Biochemist: What surface does the binder cover on our target, the 3-hydroxyacyl-CoA dehydrogenase from Agaricomycetes?

Structural biologist: Mostly loops, one rich in glycine, and the helices beside them, which offer both hydrophobic and charged side chains. Every structure and binding outcome here is computed, and none is measured.

Biochemist: The target sequence is MKVSDRTFVVSGGSSGLGLATVEDLLSQGAYISILDRSSPPTTISNNSHLKFFKTDITNLSQIESAVKQTVSWTRETKARLGGVINCAGVGTAEKMINVNGELHSLELWNFVLAVNLTGTFNLTRLVLKYLVKVEPEESVDGERGVVIFVSSAAAYEGQTGQTAYSASKGALRSMTLPMAREMARHAIRVVSIAPGPFDSSMTAHFSGRVRKSIENGIYPSRFGQPYEFARTVRWILDCPYVNGETFRLSGGGRLAAKL

The starting design, a 92-residue minibinder, is MSDKLYTKKELGDLWARGPGFIDQFEYIYDMYVDPEEKPKLTIAQFVNMMAHAYGMSEEEQAILARFLESGEVTDELRALARALKFRGFPVH

The two are predicted to dock like this:
């Protein structure tokens, strides 16, 4: 699909992979609606192609308000709604039974699912309400738009302590194909990306030993860069035959278990 | 804050005395500390490491440091523990 003069909703767009995606799409002439708890960097916050909606992804009324305001904005800019890129998420770690014999917290389990799964589902569901009504492109394929989920390597090879996180990211992977099949009659594609290790504020402080250990199992022998994730998003948008799949973006890495 | 150096085990034992702190210590410690490079840490170094993992403010770091030095579980520490539990790590 065309990226320029289209509007994309990006959850988690104020930081990390979401921010890199926002920056790349803005450079291509897209309009971006950021849904995040935190404001985007001041380097982009005054861009006329950008709106920020402070949004807790677990709060349905905040999501609904942000989506409605985004749709109103598309009428002002004439940049039709083009899709949603679901970059919001939290990572947590908790064992099923800790060293003191205490069980995994139900509150943490519910929190991880509420952010990563239910919140993403709710945002997507509310965007689809409007996206199915967008006029198709005049291209041969006549696309209305694209939904992108962000899964994880943990959906395939989760580590100890990642049971809740892996469940949430596995669910996003699993719902991709059935949703793509339903949305096909609406000319909407649904695709997921499953990132492996990427440079971030968290990984910047990893020990050199841990970083080298991970890098030895991947090629290129380095962590992925946020711009490489953004390029993958743009490839998905640009390529109409990319549909209903989850793409691992991990340098071919498969993390070994630590027991 | 003391200049006393602590092993991984000693810091883990201090950390475990906090309300609901147990589960993430080893994961975070092993990601940020190379035992060949830094076999021991001060409380300040450990608090700074945890601050990077959780995105802690200076006030939150001070609360954690006072707990690790005194062993006293205050209402401020309990509030911090709840906040950290549901803050999670940034992903992506």

That is our template until something beats it. Are the binder changes Tyr32Gln, Phe86His and Phe89Tyr likely to hurt the interaction?

Structural biologist: Yes, they likely hurt it, and the binder can't be placed reliably. In the template, Tyr32 lies against the target's His205 and Phe206, Phe86 against its Glu107 and Phe111, and Phe89 against its Gly91, Thr92 and Met202. More polar replacements may suit those surfaces poorly, but no single change can be blamed.

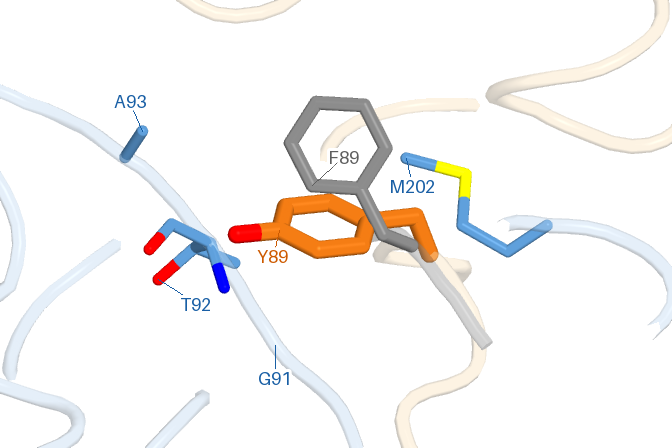
Phe89Tyr near target Gly91, Thr92, Ala93 and Met202, with the old side chain gray, the new one orange and target residues blue. The close-ups each come from a single predicted structure, whose polar contacts are dashed; the text goes by what most predictions agree on, which may be fewer bonds.

Biochemist: Compared with the template, do Val33Glu, Phe89Ala and Val91Arg improve binding?

Structural biologist: No, predicted binding is on a par. Loop position 33 only grazes the target either way. Ala89 loses the ring's packing but keeps the backbone hydrogen bond to target Gly91, and Arg91 gives up valine's contact with target Tyr165. Meanwhile, binder Lys85 trades a hydrogen bond to target Ser105 for a salt bridge with Glu94 and packing on Leu108, which may compensate.

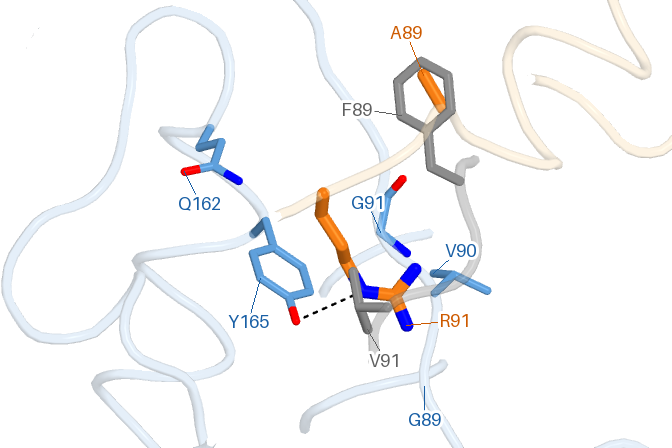
Val91Arg and Phe89Ala near target Gly91, Gln162 and Tyr165, with the old binder laid onto the new pose.

Biochemist: I only want designs that improve binding. Does Asp23Glu with Asp30Asn, Phe86Leu and Phe89Met qualify?

Structural biologist: It doesn't; predicted binding goes down, with no dependable pose. Binder Asp23, in helix 2, already sits near the target's negative Glu94, and glutamate keeps that charge. Asp30 hardly touches the target. Leucine and methionine stay hydrophobic but lack flat rings; since alanine at 89 is tolerated in the previous design, I suspect position 86 more.

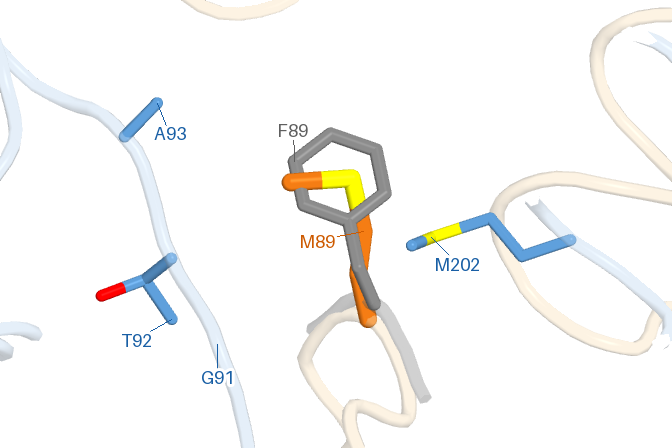
Phe89Met near target Gly91, Thr92, Ala93 and Met202.

Biochemist: Would Asp34Asn, Lys85Gly and Phe86Ile harm the interaction?

Structural biologist: Yes, they likely would, and the binder's position becomes uncertain. Asparagine lacks the charge behind Asp34's salt bridge to target Arg209. Glycine has no side chain to reach target Ser105 and may loosen the binder's helix 5, where isoleucine also replaces the ring lying on target Phe111.

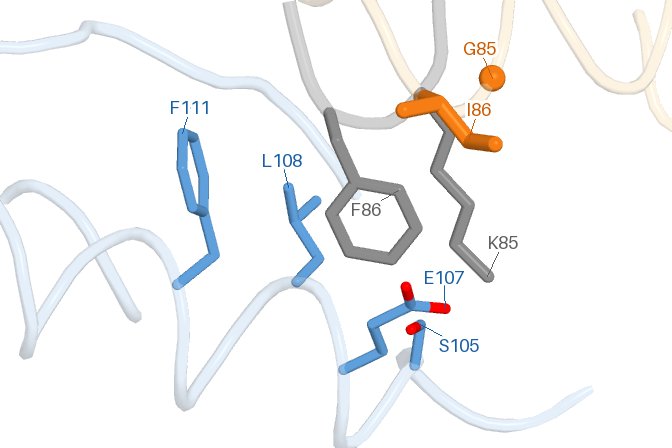
Phe86Ile and Lys85Gly near target Ser105, Glu107, Leu108 and Phe111.

Biochemist: Is binding better than the template's with Asp23Ser, Gln24Phe, Lys85Phe and Val91Tyr?

Structural biologist: No, it is predicted to be about level. Ser23 removes the like charge near target Glu94 but makes only glancing contacts. Phe24 still touches target Ala93, without glutamine's hydrogen bond to its backbone. Phe85 exchanges its Ser105 bond for packing on the target's Glu107, Leu108 and Phe111, while Tyr91 keeps valine's partners. Gains and losses may cancel.

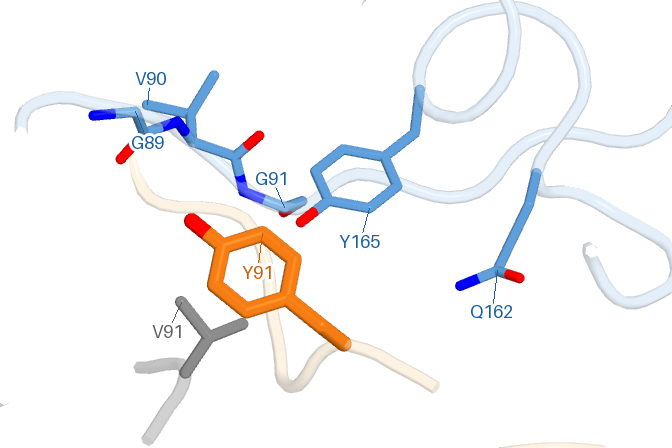
Val91Tyr near target Gly91, Gln162 and Tyr165, with the old binder laid onto the new pose.

Biochemist: Does Gln24Glu with Met31Leu, Tyr32Phe and Lys85Arg qualify as an improvement?

Structural biologist: It qualifies; predicted binding rises sharply, and this becomes the template. Glu24 keeps the hydrogen bond to target Ala93's backbone, adds a backbone-to-backbone one and touches Thr92. Leu31 retains the target's Phe206 and Ser207 but loses Val210. Phe32, lacking a hydroxyl, packs against target Met202 instead of bonding to its backbone, and stays on His205 and Phe206. Arg85 leaves target Ser105 to pair with Glu94 and rest on Leu108. Binder Asp23 also gains a bond to target Lys95's backbone. Better hydrophobic and charge matching plausibly helps, though the changes share the credit.

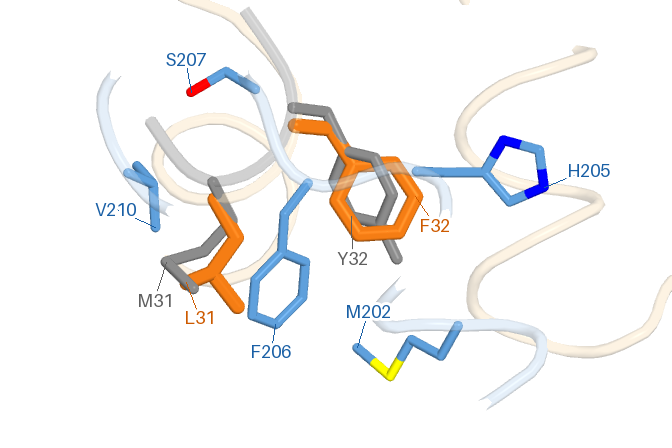
Tyr32Phe and Met31Leu near target Met202, His205, Phe206, Ser207 and Val210.

Biochemist: Are Glu24Asp, Arg85Tyr and Phe89His likely to hurt?

Structural biologist: Yes, predicted binding suffers badly. The shorter Asp24 still touches target Ala93 but loses its hydrogen bonds there. Tyr85 reaches the target's Ser105 and Glu107 but cannot form the salt bridge with Glu94. His89 keeps most of phenylalanine's contacts, so I suspect the lost polar links, including binder Asp23's to target Lys95.

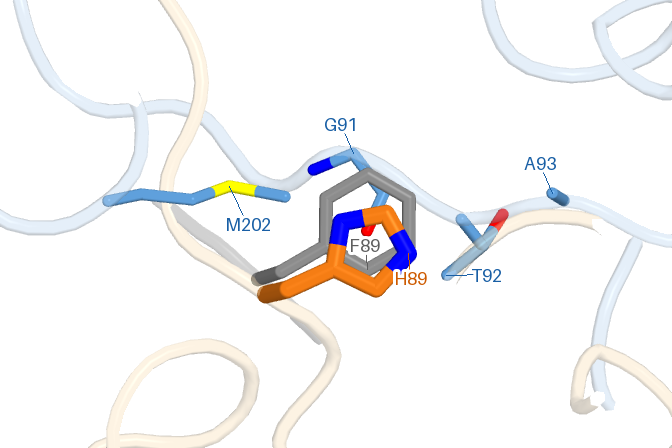
Phe89His near target Gly91, Thr92, Ala93 and Met202.

Biochemist: Against the template, do Leu31Arg, Arg87Ile and His92Tyr improve binding?

Structural biologist: No, the prediction is a steep decline, with no trustworthy placement. Arg31 brings a charge to where leucine meets target Phe206. Binder Arg87 only brushes the target. His92, the binder's last residue, fits against target Cys87 and Val150 and hydrogen-bonds to Lys169, an arrangement the larger tyrosine may not reproduce.

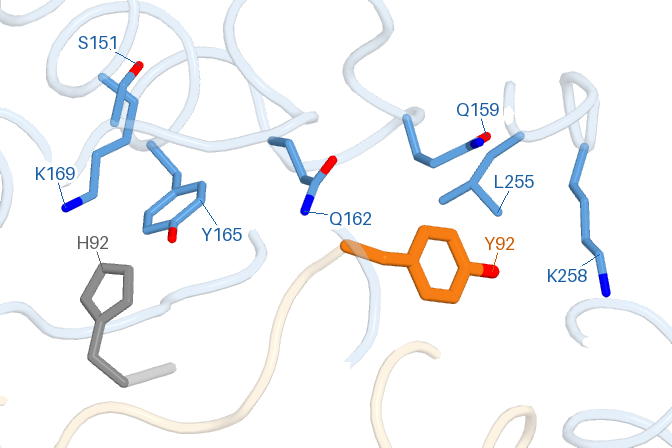
His92Tyr near target Ser151, Tyr165 and Lys169, with the variant laid onto the template's pose.

Biochemist: Does Glu24Lys with Phe86Tyr and Arg87Asn make the cut?

Structural biologist: It doesn't; predicted binding falls a long way, and the pose is unresolved. Lysine cannot accept a hydrogen bond from target Ala93's backbone as glutamate can. Tyr86 adds a hydroxyl that may be awkward to bury near target Leu108 and Phe111. Position 87 has little contact to lose.

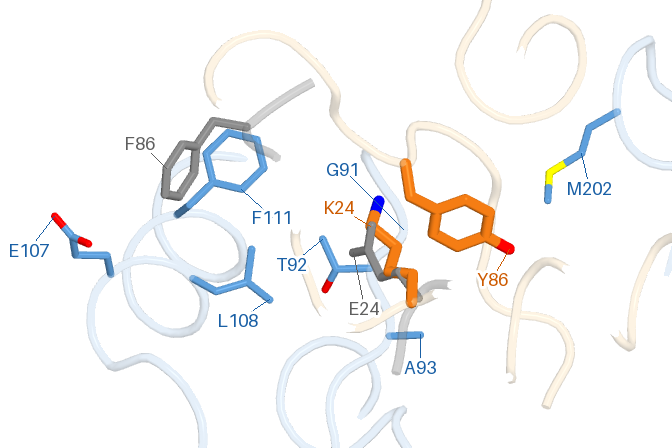
Phe86Tyr and Glu24Lys near target Thr92, Ala93, Glu107, Leu108 and Phe111, with the variant laid onto the template's pose.

Biochemist: Should I expect Phe86Lys, Phe89Tyr and His92Tyr to weaken the interaction?

Structural biologist: Yes, the predicted loss is large, and the binder shifts. Of phenylalanine's partners on the target, Lys86 keeps only Phe111. Tyr89 loses the backbone bond to target Gly91 and touches Ala93 instead. Tyr92 leaves the target's Cys87, Val150 and Lys169 for Val210 and Ile214. The binder's tail seems to have slipped from its seat.

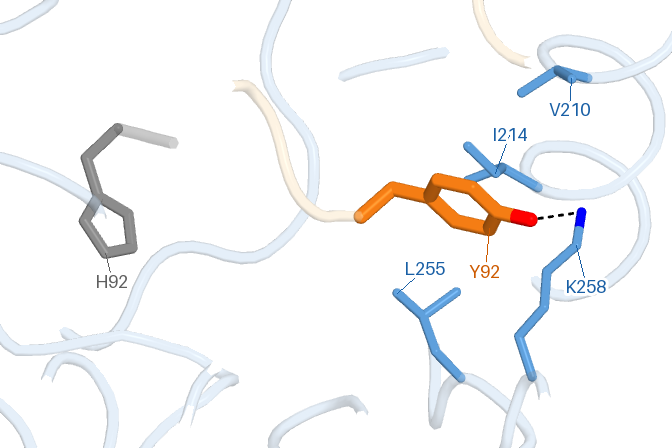
His92Tyr near target Val210, Ile214, Leu255 and Lys258, with the old binder laid onto the new pose.

Biochemist: Do Glu24Ala, Tyr27Thr, Phe32Leu and Val91Ile beat the template?

Structural biologist: No, predicted binding is much poorer, and no convincing pose emerges. Helix 2 loses the glutamate and tyrosine that meet target Ala93, plus the ring against target Met202, His205 and Phe206. That shrinkage seems likelier to matter than Ile91, a small enlargement beside target Tyr165, where bulkier residues appear in tolerated designs.

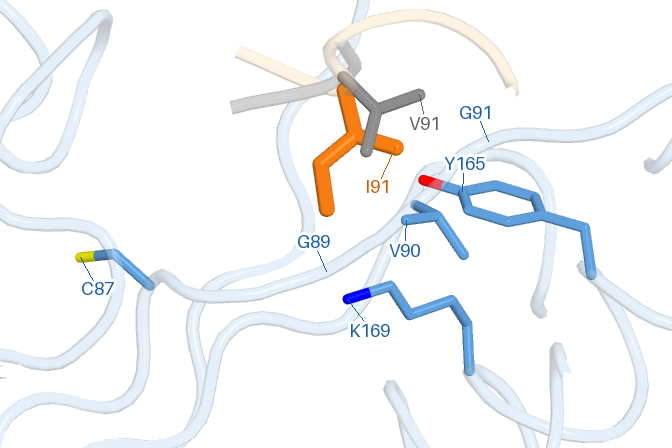
Val91Ile near target Gly89, Val90, Gly91 and Tyr165.

Biochemist: Does Ala16Gly with Pro19Leu and Glu26Asp count as an improvement?

Structural biologist: It does; predicted binding goes up, making this the template. Positions 16 and 19, in helix 1, and 26, in helix 2, have no steady target contact before or after. Elsewhere, binder Arg82 gains a salt bridge with target Glu107, while Arg85 comes off target Leu108. The effect may be indirect; the changed residues' contacts don't explain it.

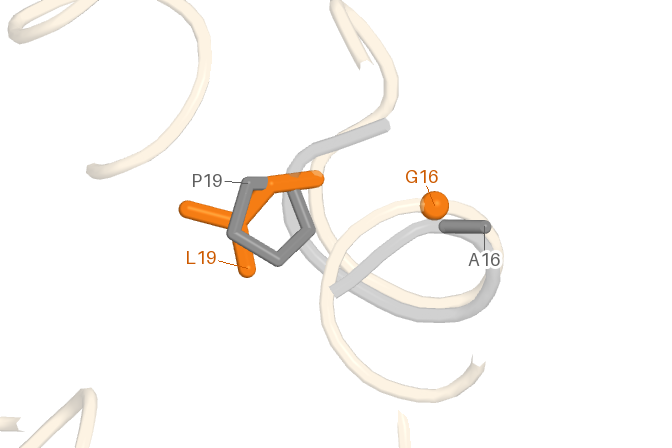
Ala16Gly and Pro19Leu, with no target residue close enough to be drawn.

Biochemist: Are Asp23His, Glu36His and Phe86Tyr likely to do damage?

Structural biologist: Yes, a great deal in the prediction, which cannot settle on a pose. Histidine may not fit where Asp23 nestles against target Glu94 and bonds to Lys95's backbone. Binder Glu36 merely skims target Arg209. Tyr86 again brings a hydroxyl toward target Leu108 and Phe111, a recurring suspect that is never changed alone.

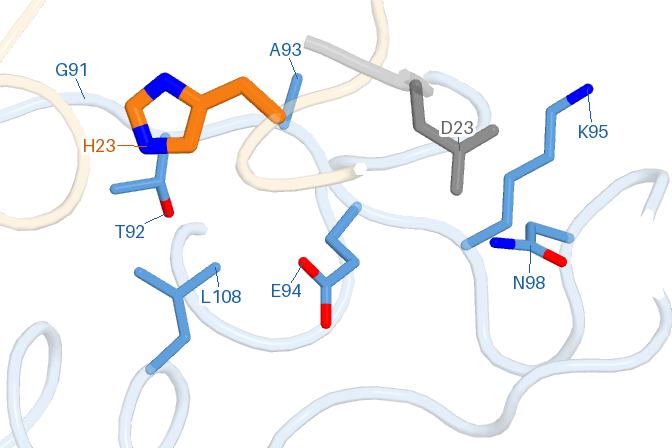
Asp23His near target Glu94, Lys95 and Asn98, with the variant laid onto the template's pose.

Biochemist: Relative to the template, is binding improved by Asp30Asn, Leu31Val, Gly88Ala and Phe89Asn?

Structural biologist: No, it is predicted to decline. Positions 30 and 88 stay peripheral, and Val31 keeps leucine's contacts while adding target Val210. Asn89 retains the backbone bond to target Gly91 but loses the ring's packing. Binder Pro90 also leaves target Met202, and His92 loses target Val150 and Lys169. Since Ala89 is tolerated earlier, this wider loosening of the tail may matter more than the ring itself.

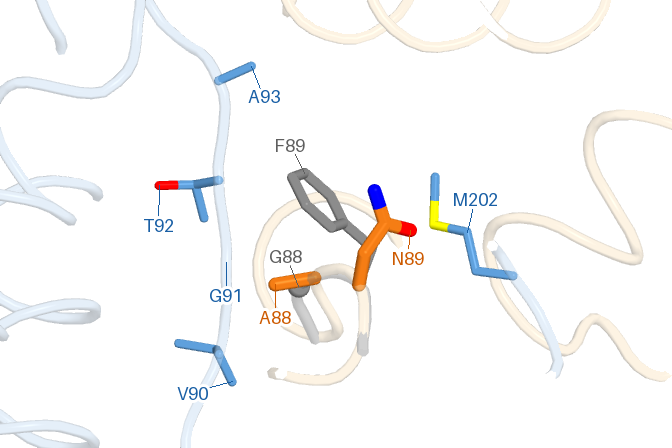
Phe89Asn and Gly88Ala near target Val90, Gly91, Thr92 and Met202.

Biochemist: Does Val33Lys with Asp34Tyr and Arg87Lys qualify?

Structural biologist: It doesn't; predicted binding drops heavily. Positions 33 and 87 scarcely touch the target before or after. Tyr34 forfeits aspartate's packing and salt bridge with target Arg209, and binder His92 loses a bond to target Cys87's backbone. Removing a negative charge and adding a positive one near that arginine is a plausible cause.

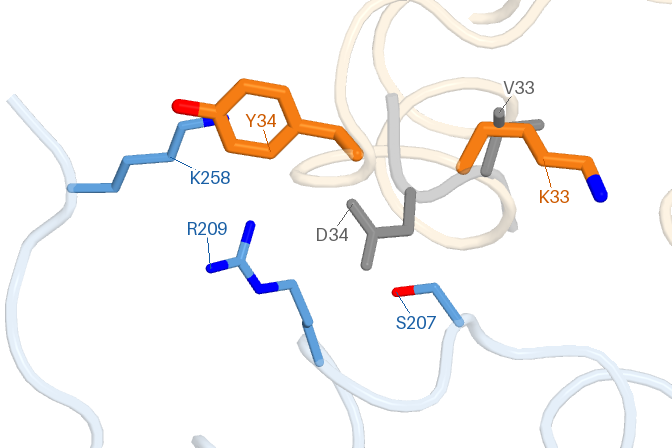
Asp34Tyr and Val33Lys near target Ser207, Arg209 and Lys258.

Biochemist: Which design is best overall?

Structural biologist: The one carrying Gln24Glu, Met31Leu, Tyr32Phe and Lys85Arg together with Ala16Gly, Pro19Leu and Glu26Asp. It is predicted to bind far better than the start, with a confidently modelled interface.

Its sequence is MSDKLYTKKELGDLWGRGLGFIDEFDYIYDLFVDPEEKPKLTIAQFVNMMAHAYGMSEEEQAILARFLESGEVTDELRALARALRFRGFPVH

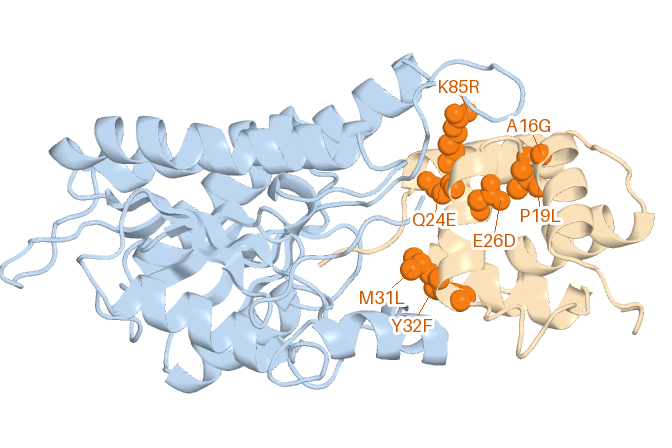
The whole final complex, with the target pale blue, the binder pale orange and side chains that differ from the start as orange spheres.

Biochemist: So what does this target want from a binder?

Structural biologist: The predictions favor hydrophobic packing flanked by well-placed polar groups. Binder Leu31 and Phe32 cover the target's Met202, His205 and Phe206, and Phe86 covers its Leu108 and Phe111. Binder Asp23 and Glu24 bond to the target backbone at Lys95 and Ala93. Salt bridges call for an acid at binder position 34, facing target Arg209, and arginines at 82 and 85, facing target Glu107 and Glu94. In the tail, they favor a backbone bond from position 89 to target Gly91, with Phe89 packing alongside and His92 reaching target Lys169; position 91 looks more permissive.

The predictions disfavor replacing Phe86, enlarging His92, removing Asp34's charge, shortening Glu24 or reversing its charge, and putting polar side chains at 31 or 32. Because the changes always come in groups, each preference remains an inference.